Shaping a nanobody against the transcriptional activator Btr

The starting design was a 112-residue nanobody modelled against Btr, a helix-turn-helix transcriptional activator from Methylobacterium. Residues are numbered sequentially along each chain, not by an antibody scheme.

Target sequence: MLERGGGGGALTSSQRVSVAPAHVRRAEEYIRAHLDSVLSLPHLAEKAGSSMRSLQEGFRQFRDSTISDFILAQRLDRWRALILASDPEAKVGDLALSVGLGHLGRAAAAYRDRFGEAPSQTLRQRRR

Starting nanobody: EVQLVESGGGLVQAGGSLRLSCVASGISINNNFYAWYRQPPGNERDWVATIVKEMISYADSVKGRFTVSRDNAKNTLYLQMNSLEPEDTATYYCWDILRLIWGQGTLVTVSS

Folding the sequences together gives this model.
Amino acid sequence: MLERGGGGGALTSSQRVSVAPAHVRRAEEYIRAHLDSVLSLPHLAEKAGSSMRSLQEGFRQFRDSTISDFILAQRLDRWRALILASDPEAKVGDLALSVGLGHLGRAAAAYRDRFGEAPSQTLRQRRR
Amino acid sequence: EVQLVESGGGLVQAGGSLRLSCVASGISINNNFYAWYRQPPGNERDWVATIVKEMISYADSVKGRFTVSRDNAKNTLYLQMNSLEPEDTATYYCWDILRLIWGQGTLVTVSS
């Protein structure tokens, strides 16, 4: 749902999607669909129908991100989504593994950087 | 392109049953990362149930009354709702967790 117009009648710039080249869009769709799998640059480039260099440049230009950082951000968002949609007894580490976050300590640090709290804190606030 | 469409909502008397469907198009539901949420009128969206791989979990308020299942051949996720109460009145949404895609919702109204 788009946010109610905070700037008068127009959506904020964060709600507008930049039109990226097809190879960037194909890679993004593939990444979102396969977050629980190993995602390598050569494989992504193949799936995108692009060279590795062109794909890296595309993400830098149109997403202001490296491909690795983009993947990490996608995984962190899903980890939070799973925590919010989980039984109070769920183990946050198992949920991280399910979306491809294998180094739990590093993942937890990145999660805190992105969301301002630890994954366990998110789970605790979610409980009844 | 990729869409989730909920159906099966309607008006039902307290104590009754209803089965909601969520049909996926443009993707297969075999990735097993789905959730049901509901939004009661004038309230925040509440978690109902989640499938992650082989794990199915439920909110305390619906345990024993609601059951999630799926039919991969029909590319459909189901929410069987039994022993419905007026507090179950809400718009029900299915959610593809990996793609962060929501359906449009189906309204369930439980009358006393």
């Amino acid at each position: 749902m788009l946010e109610r117009g905070g700037g008068g009648g127009a959506l904020t710039s964060s709600q507008r999607v930049s039109v990226a080249p097809a190879h960037v869009r194909r890679a993004e769709e593939y990444i979102r669909a396969h977050l629980d799998s190993v995602l390598s640059l050569p494989h992504l480039a193949e799936k995108a129908g692009s060279s590795m260099r062109s794909l890296q440049e595309g993400f830098r230009q149109f997403r202001d991100s490296t491909i690795s950082d983009f993947i990490l951000a996608q995984r962190l968002d899903r980890w939070r989504a799973l925590i919010l949609a989980s039984d109070p007894e769920a183990k946050v580490g198992d949920l991280a593994l399910s979306v491809g976050l294998g180094h739990l300590g590093r993942a937890a640090a990145a999660y805190r950087d992105r969301f301002g709290e630890a994954p366990s804190q998110t789970l605790r606030q979610r409980r009844r | 392109e990729v869409q989730l469409v909920e159906s099966g909502g309607g008006l039902v008397q307290a104590g009754g049953s209803l089965r909601l469907s969520c049909v996926a198009s443009g993707i297969s539901i075999n990735n097993n990362f789905y959730a049901w949420y509901r939004q009661p009128p004038g309230n925040e969206r509440d978690w109902v149930a989640t499938i992650v791989k082989e794990m199915i979990s439920y909110a305390d308020s619906v345990k024993g009354r609601f059951t999630v299942s799926r039919d991969n051949a029909k590319n459909t996720l189901y929410l069987q709702m039994n022993s419905l109460e007026p507090e179950d009145t809400a718009t029900y949404y299915c959610w593809d967790i990996l793609r962060l895609i929501w359906g449009q919702g189906t309204l369930v109204t439980v009358s006393s």

The nanobody sat on helices and adjoining loops of Btr. In CDR3, W95, I97, R99 and L100 rested on the target's A81, L82, A33 and R78 respectively, and the L98 backbone hydrogen-bonded to R78. Framework and CDR2 residues covered the target's A85–D87 loop, while the binder's F33 touched target S98 and its K53 paired with target D36.

All structures and outcomes here were computed, with each verdict resting on the scoring of a predicted interface rather than on measurement. Each variant was built on the baseline, the best design up to that point, and compared with it.

1. S57N and L98R changed a CDR2 serine lying against target D87 and the CDR3 leucine whose backbone bonded to target R78. The modelled interface deteriorated sharply, with no reliable pose. An arginine near R78 may have been repelled, but neither mutation was tested alone.

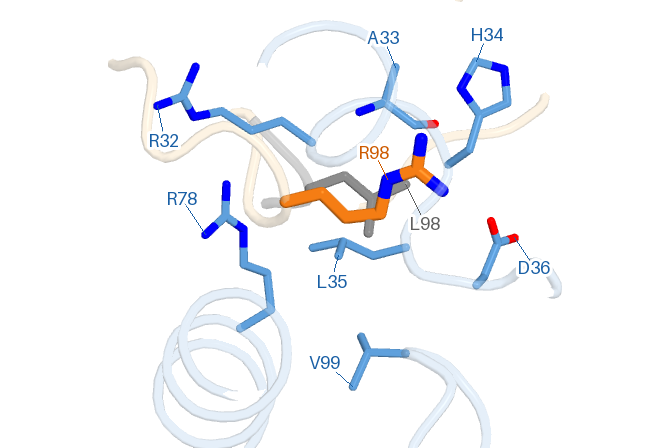
L98R overlaid on the earlier pose near target L35, D36 and R78, with the old side chain gray, the new one orange and target residues blue. Throughout, dashed lines are the polar contacts of just the one model drawn; the discussion ignores those that don't recur across predictions.

2. S28F and F33H both altered CDR1, where S28 had no steady contact and F33 touched target S98. The variant came out ahead in the prediction and became the baseline. H33 kept that contact, hydrogen-bonded to the S98 backbone and reached target D36, while F28 found no steady partner. A polar ring plausibly suited this polar spot, though the mutations were not separated.

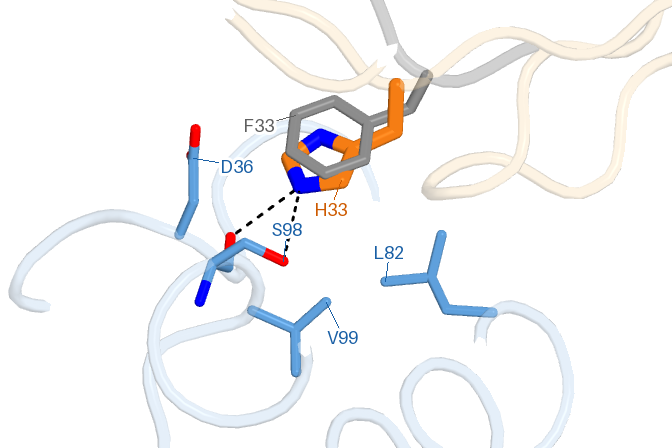
F33H beside target D36, L82, S98 and V99.

3. L98F enlarged a leucine that now lay against target L35, D36 and R78. It was far inferior by the score. F98 kept the backbone bond and touched target V99 in place of D36, but the pose shifted and the binder's H33 also lost D36. The ring was probably too bulky to fit without moving the nanobody.

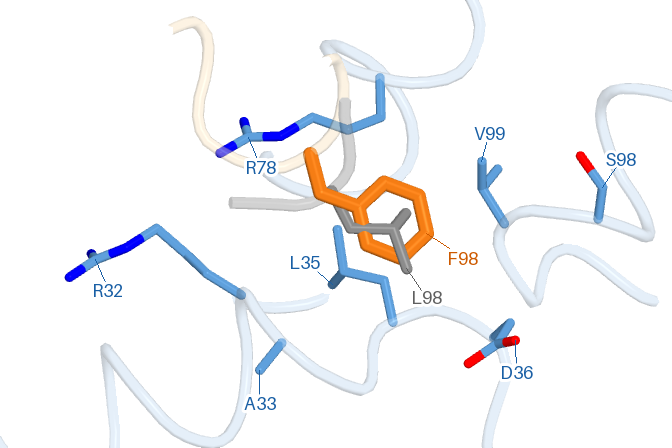
L98F among target L35, D36, R78 and V99.

4. V52N put an amide in CDR2 where valine had grazed target L82 and S98. The prediction placed it far behind and offered no dependable pose. Even a light contact may matter if its replacement leaves a polar group without partners beside a leucine.

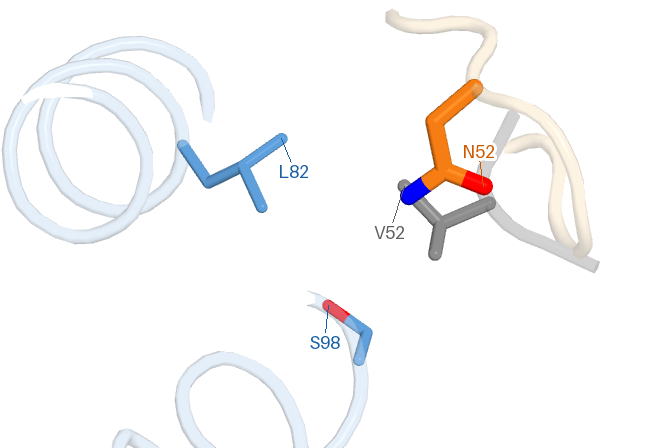
V52N next to target L82 and S98.

5. T50L and W95L replaced a threonine hydrogen-bonded to the backbone of target A85 and a tryptophan resting on target A81. The modelled interface deteriorated greatly, and the placement became uncertain. Leucine has neither threonine's hydroxyl nor tryptophan's broad face, so either loss could have been responsible.

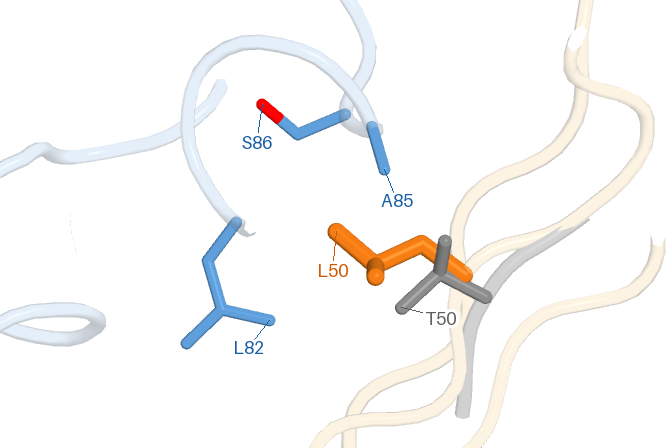
T50L overlaid on the earlier pose, with target L82, A85 and S86.

6. L98D introduced a carboxylate at the leucine touching target L35, D36 and R78. This variant fell far behind in the prediction, without a trustworthy pose. Although aspartate might have paired with R78, it presumably gave up nonpolar packing and brought negative charge close to D36.

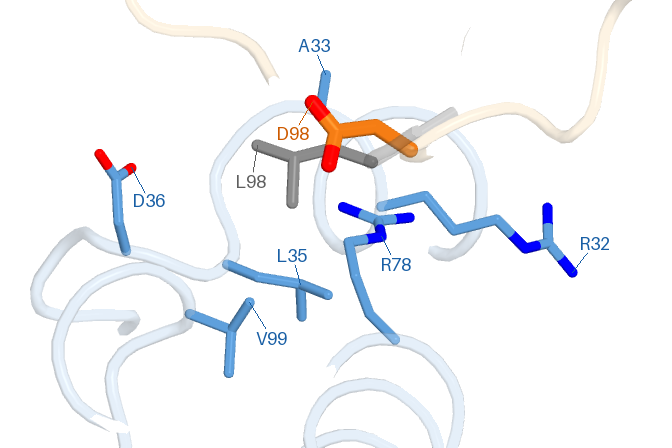
L98D with target L35, D36 and R78.

7. L100W enlarged a CDR3 residue that lay against target R4 and R78. The modelled interface improved greatly, and the mutation was carried forward. W100 spread across target D77, R78 and A81. The broad indole likely covered this helix better than leucine could, enough to outweigh the binder's loss of the W47 bond to target A85 and the I97 contact with target L82.

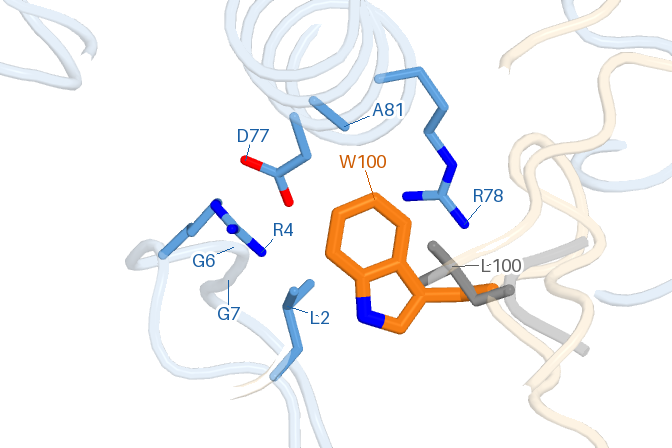
L100W against target D77, R78 and A81, with R4 also drawn.

8. W95L and L98D were combined on the new baseline, where W95 touched target A81, and L98 touched target D36 and bonded to R78. The pair was much inferior by the score and had no credible pose. L98D had already done comparable harm alone, so little could be learned about position 95.

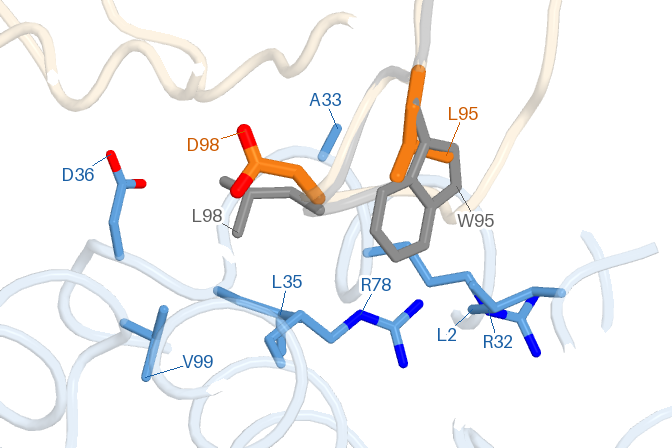
L98D and W95L overlaid on the earlier pose, with target L35, D36 and R78.

9. R99W exchanged the CDR3 arginine resting on target A33 for a large aromatic residue. The modelled interface deteriorated severely, leaving no settled pose. The modest original contact did not explain so large an effect, though arginine's flexibility or its charge near target E29 may have mattered.

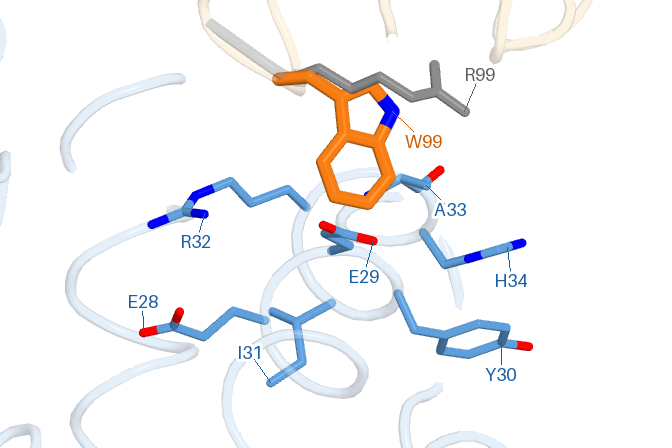
R99W overlaid on the earlier pose near target E29, R32 and A33.

10. N31G removed a CDR1 side chain that brushed target D36, and W100L undid the tryptophan covering target D77, R78 and A81. The variant came out far behind in the prediction. G31 had no steady contact and L100 touched only R78, although the binder's H33 gained contact with target S98. Given variant 7, losing the indole was the likelier cause.

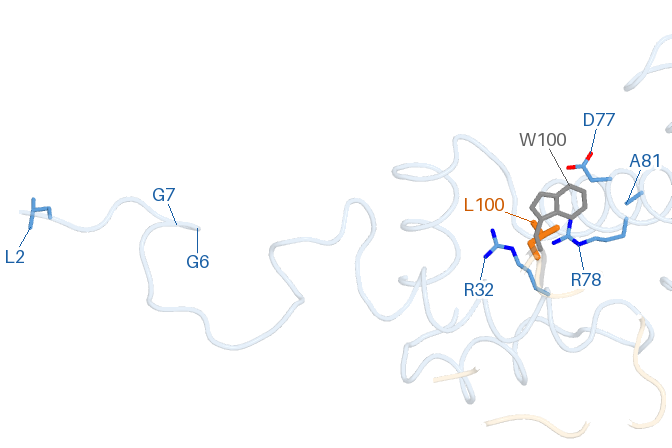
W100L beside target D77, R78 and A81.

11. I97Q and R99F altered CDR3 residues that, respectively, bonded through the backbone to target R78 and rested on target A33. By the score the result was far inferior, and no convincing pose emerged. Another aromatic at 99 echoed variant 9, but the glutamine could also have contributed.

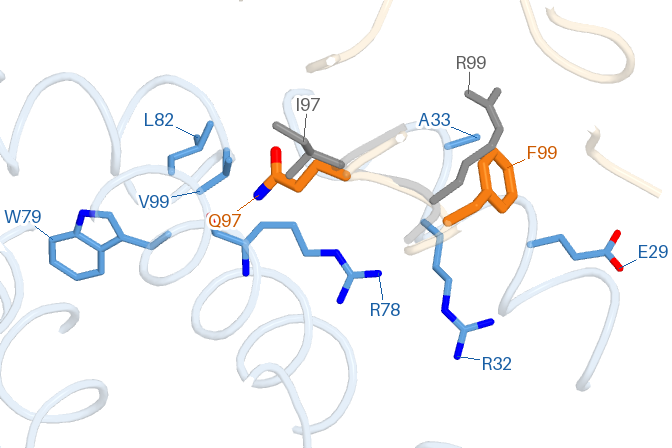
R99F and I97Q overlaid on the earlier pose, with target A33, R78 and L82.

12. W100M substituted a flexible chain for the ring lying on target D77, R78 and A81. The modelled interface deteriorated. M100 touched only R78, and the binder's I97 lost its bond to that residue. CDR1 gained contacts with target E29, Y30 and A33, but these apparently did not compensate. Like leucine, methionine seemed too narrow to cover the helix.

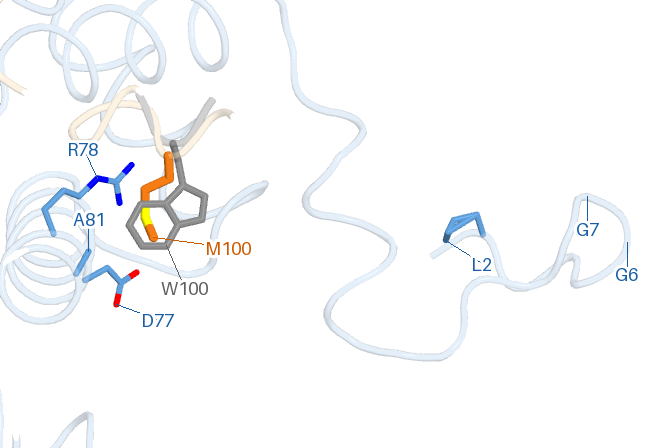
W100M beside target D77, R78 and A81.

13. I97S shortened the isoleucine whose backbone bonded to target R78. It finished far behind in the prediction, with no reliable placement. Serine could make the same backbone bond, so the isoleucine side chain probably mattered, perhaps by supporting CDR3 near target L82.

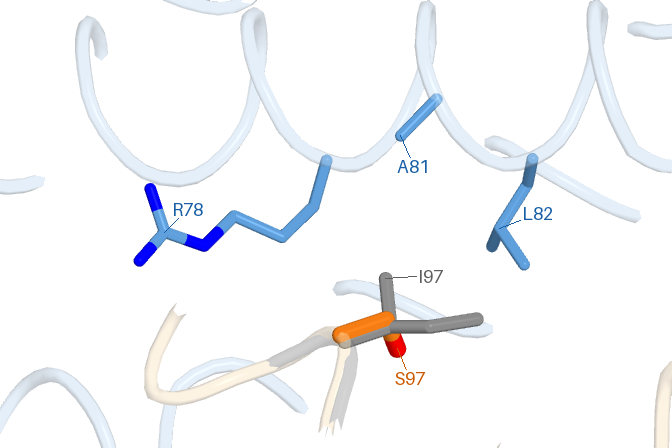
I97S overlaid on the earlier pose, with target R78, A81 and L82.

14. N32F placed a ring in CDR1 where asparagine had skimmed target A33. The variant was about level by the score, and the baseline was retained. F32 made no steady contact, and the binder's H33 lost its contact with target L82. A larger side chain seemingly offered little where it did not engage the target.

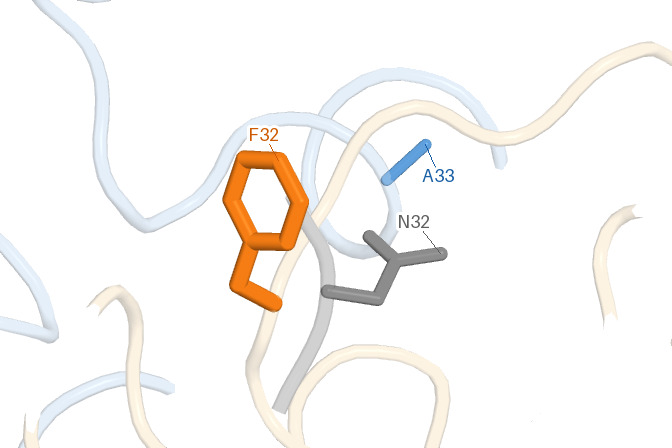
N32F near target A33.

15. L98N tried a neutral amide at the leucine touching target D36 and bonding to R78. The modelled interface deteriorated drastically, and the pose was unresolved. Charge alone therefore seemed not to explain the aspartate result, and the site more likely needed a compact nonpolar side chain.

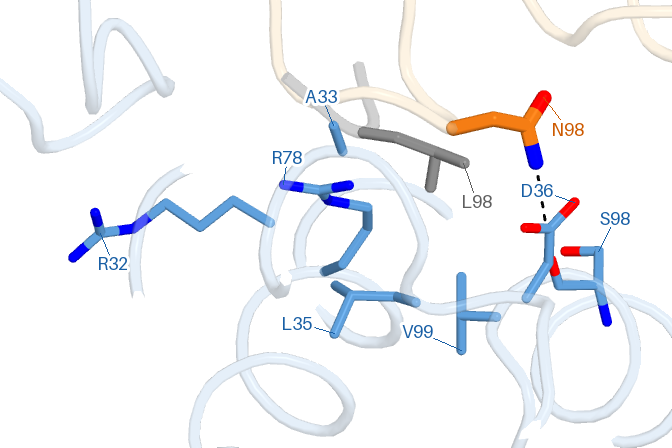
L98N among target L35, D36 and R78.

16. I97M kept a nonpolar side chain at the position whose backbone bonded to target R78. It proved far inferior by the score and yielded no dependable pose. Taken with serine, this suggested that hydrophobicity was insufficient and that isoleucine's branched shape helped hold the loop.

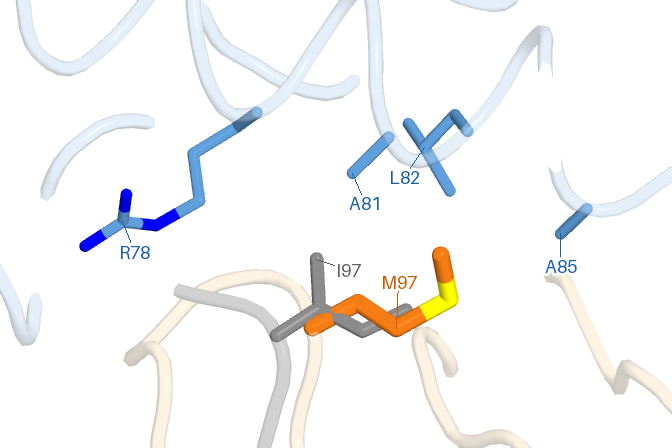
I97M with target R78, A81, L82 and A85.

17. L98F and R99E changed adjacent CDR3 residues, the leucine at target D36 and R78 and the arginine on target A33. The prediction put the pair far behind, with no credible pose. L98F had been costly alone, so any effect of reversing the charge at 99 could not be distinguished.

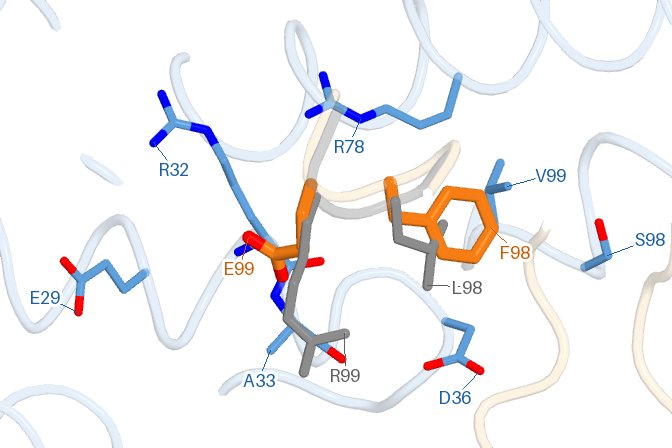
L98F and R99E overlaid on the earlier pose, with target E29, A33, D36 and R78.

18. S57A and L98R replaced a serine now touching target S86 and the leucine at target D36 and R78. The modelled interface deteriorated heavily and lacked a settled pose. L98R, shared with variant 1, was the stronger suspect, since every other replacement of that leucine had also fared poorly.

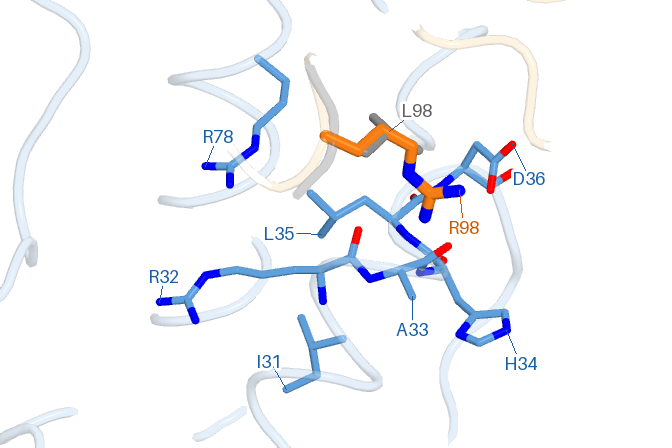
L98R overlaid on the earlier pose near target L35, D36 and R78.

19. I27R and S57F changed a CDR1 isoleucine with no steady contact and the CDR2 serine touching target S86. The variant was superior by the score and became the baseline. R27 formed a salt bridge with target E29, F57 lay across target S86, D87, A90 and L95, and the binder's F28 settled on target Y30, A33 and H34. Both charge pairing and wider packing plausibly helped, but their shares were not separated.

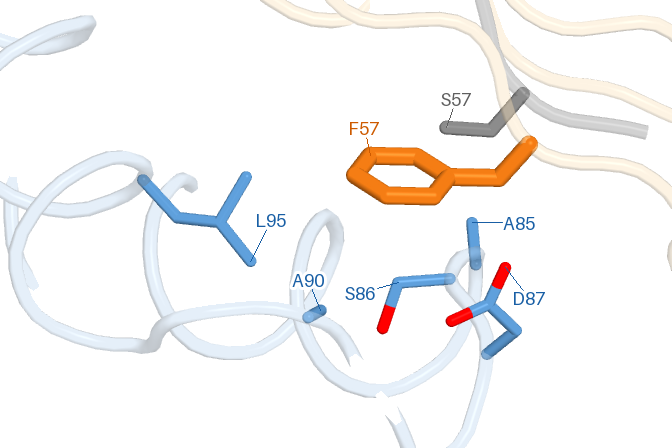
S57F against target S86, D87, A90 and L95.

Variant 19 was the best design overall, carrying I27R, S28F, F33H, S57F and L100W. It came out far ahead of the start in the prediction, with a confidently modelled interface.

Final nanobody: EVQLVESGGGLVQAGGSLRLSCVASGRFINNNHYAWYRQPPGNERDWVATIVKEMIFYADSVKGRFTVSRDNAKNTLYLQMNSLEPEDTATYYCWDILRWIWGQGTLVTVSS

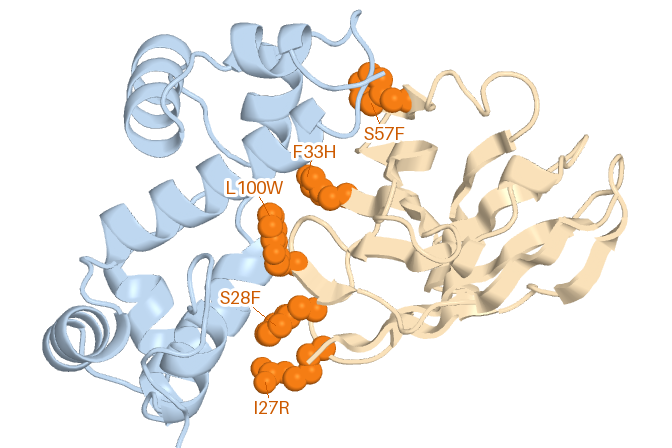
The final complex, with the target pale blue, the binder pale orange and side chains differing from the start as orange spheres.

The predictions favored a binder whose CDR3 fitted closely against the target helix spanning D77 to L82. The clearest gain came from a broad aromatic at binder position 100, where tryptophan outperformed leucine and methionine. Beside it, the models preferred branched, nonpolar I97 against target L82, compact L98 between target L35 and R78, and R99 over target A33.

Around that core, the favored design placed nonpolar V52 on target L82 and polar H33 by target D36 and S98. It paired R27 with target E29 and laid the rings of F28 and F57 near target Y30 and A90 respectively, although the mutations at 27, 28, 33 and 57 were only tested in pairs. The binder's T50 and W95 remained on target A85 and A81, with their individual importance unresolved.

The predictions argued against polar, charged or aromatic replacements at binder position 98, serine or methionine at 97, tryptophan at 99, asparagine at 52 and smaller side chains at 100. Added bulk was favored where it could lie on open target surface while leaving the fit of CDR3 intact.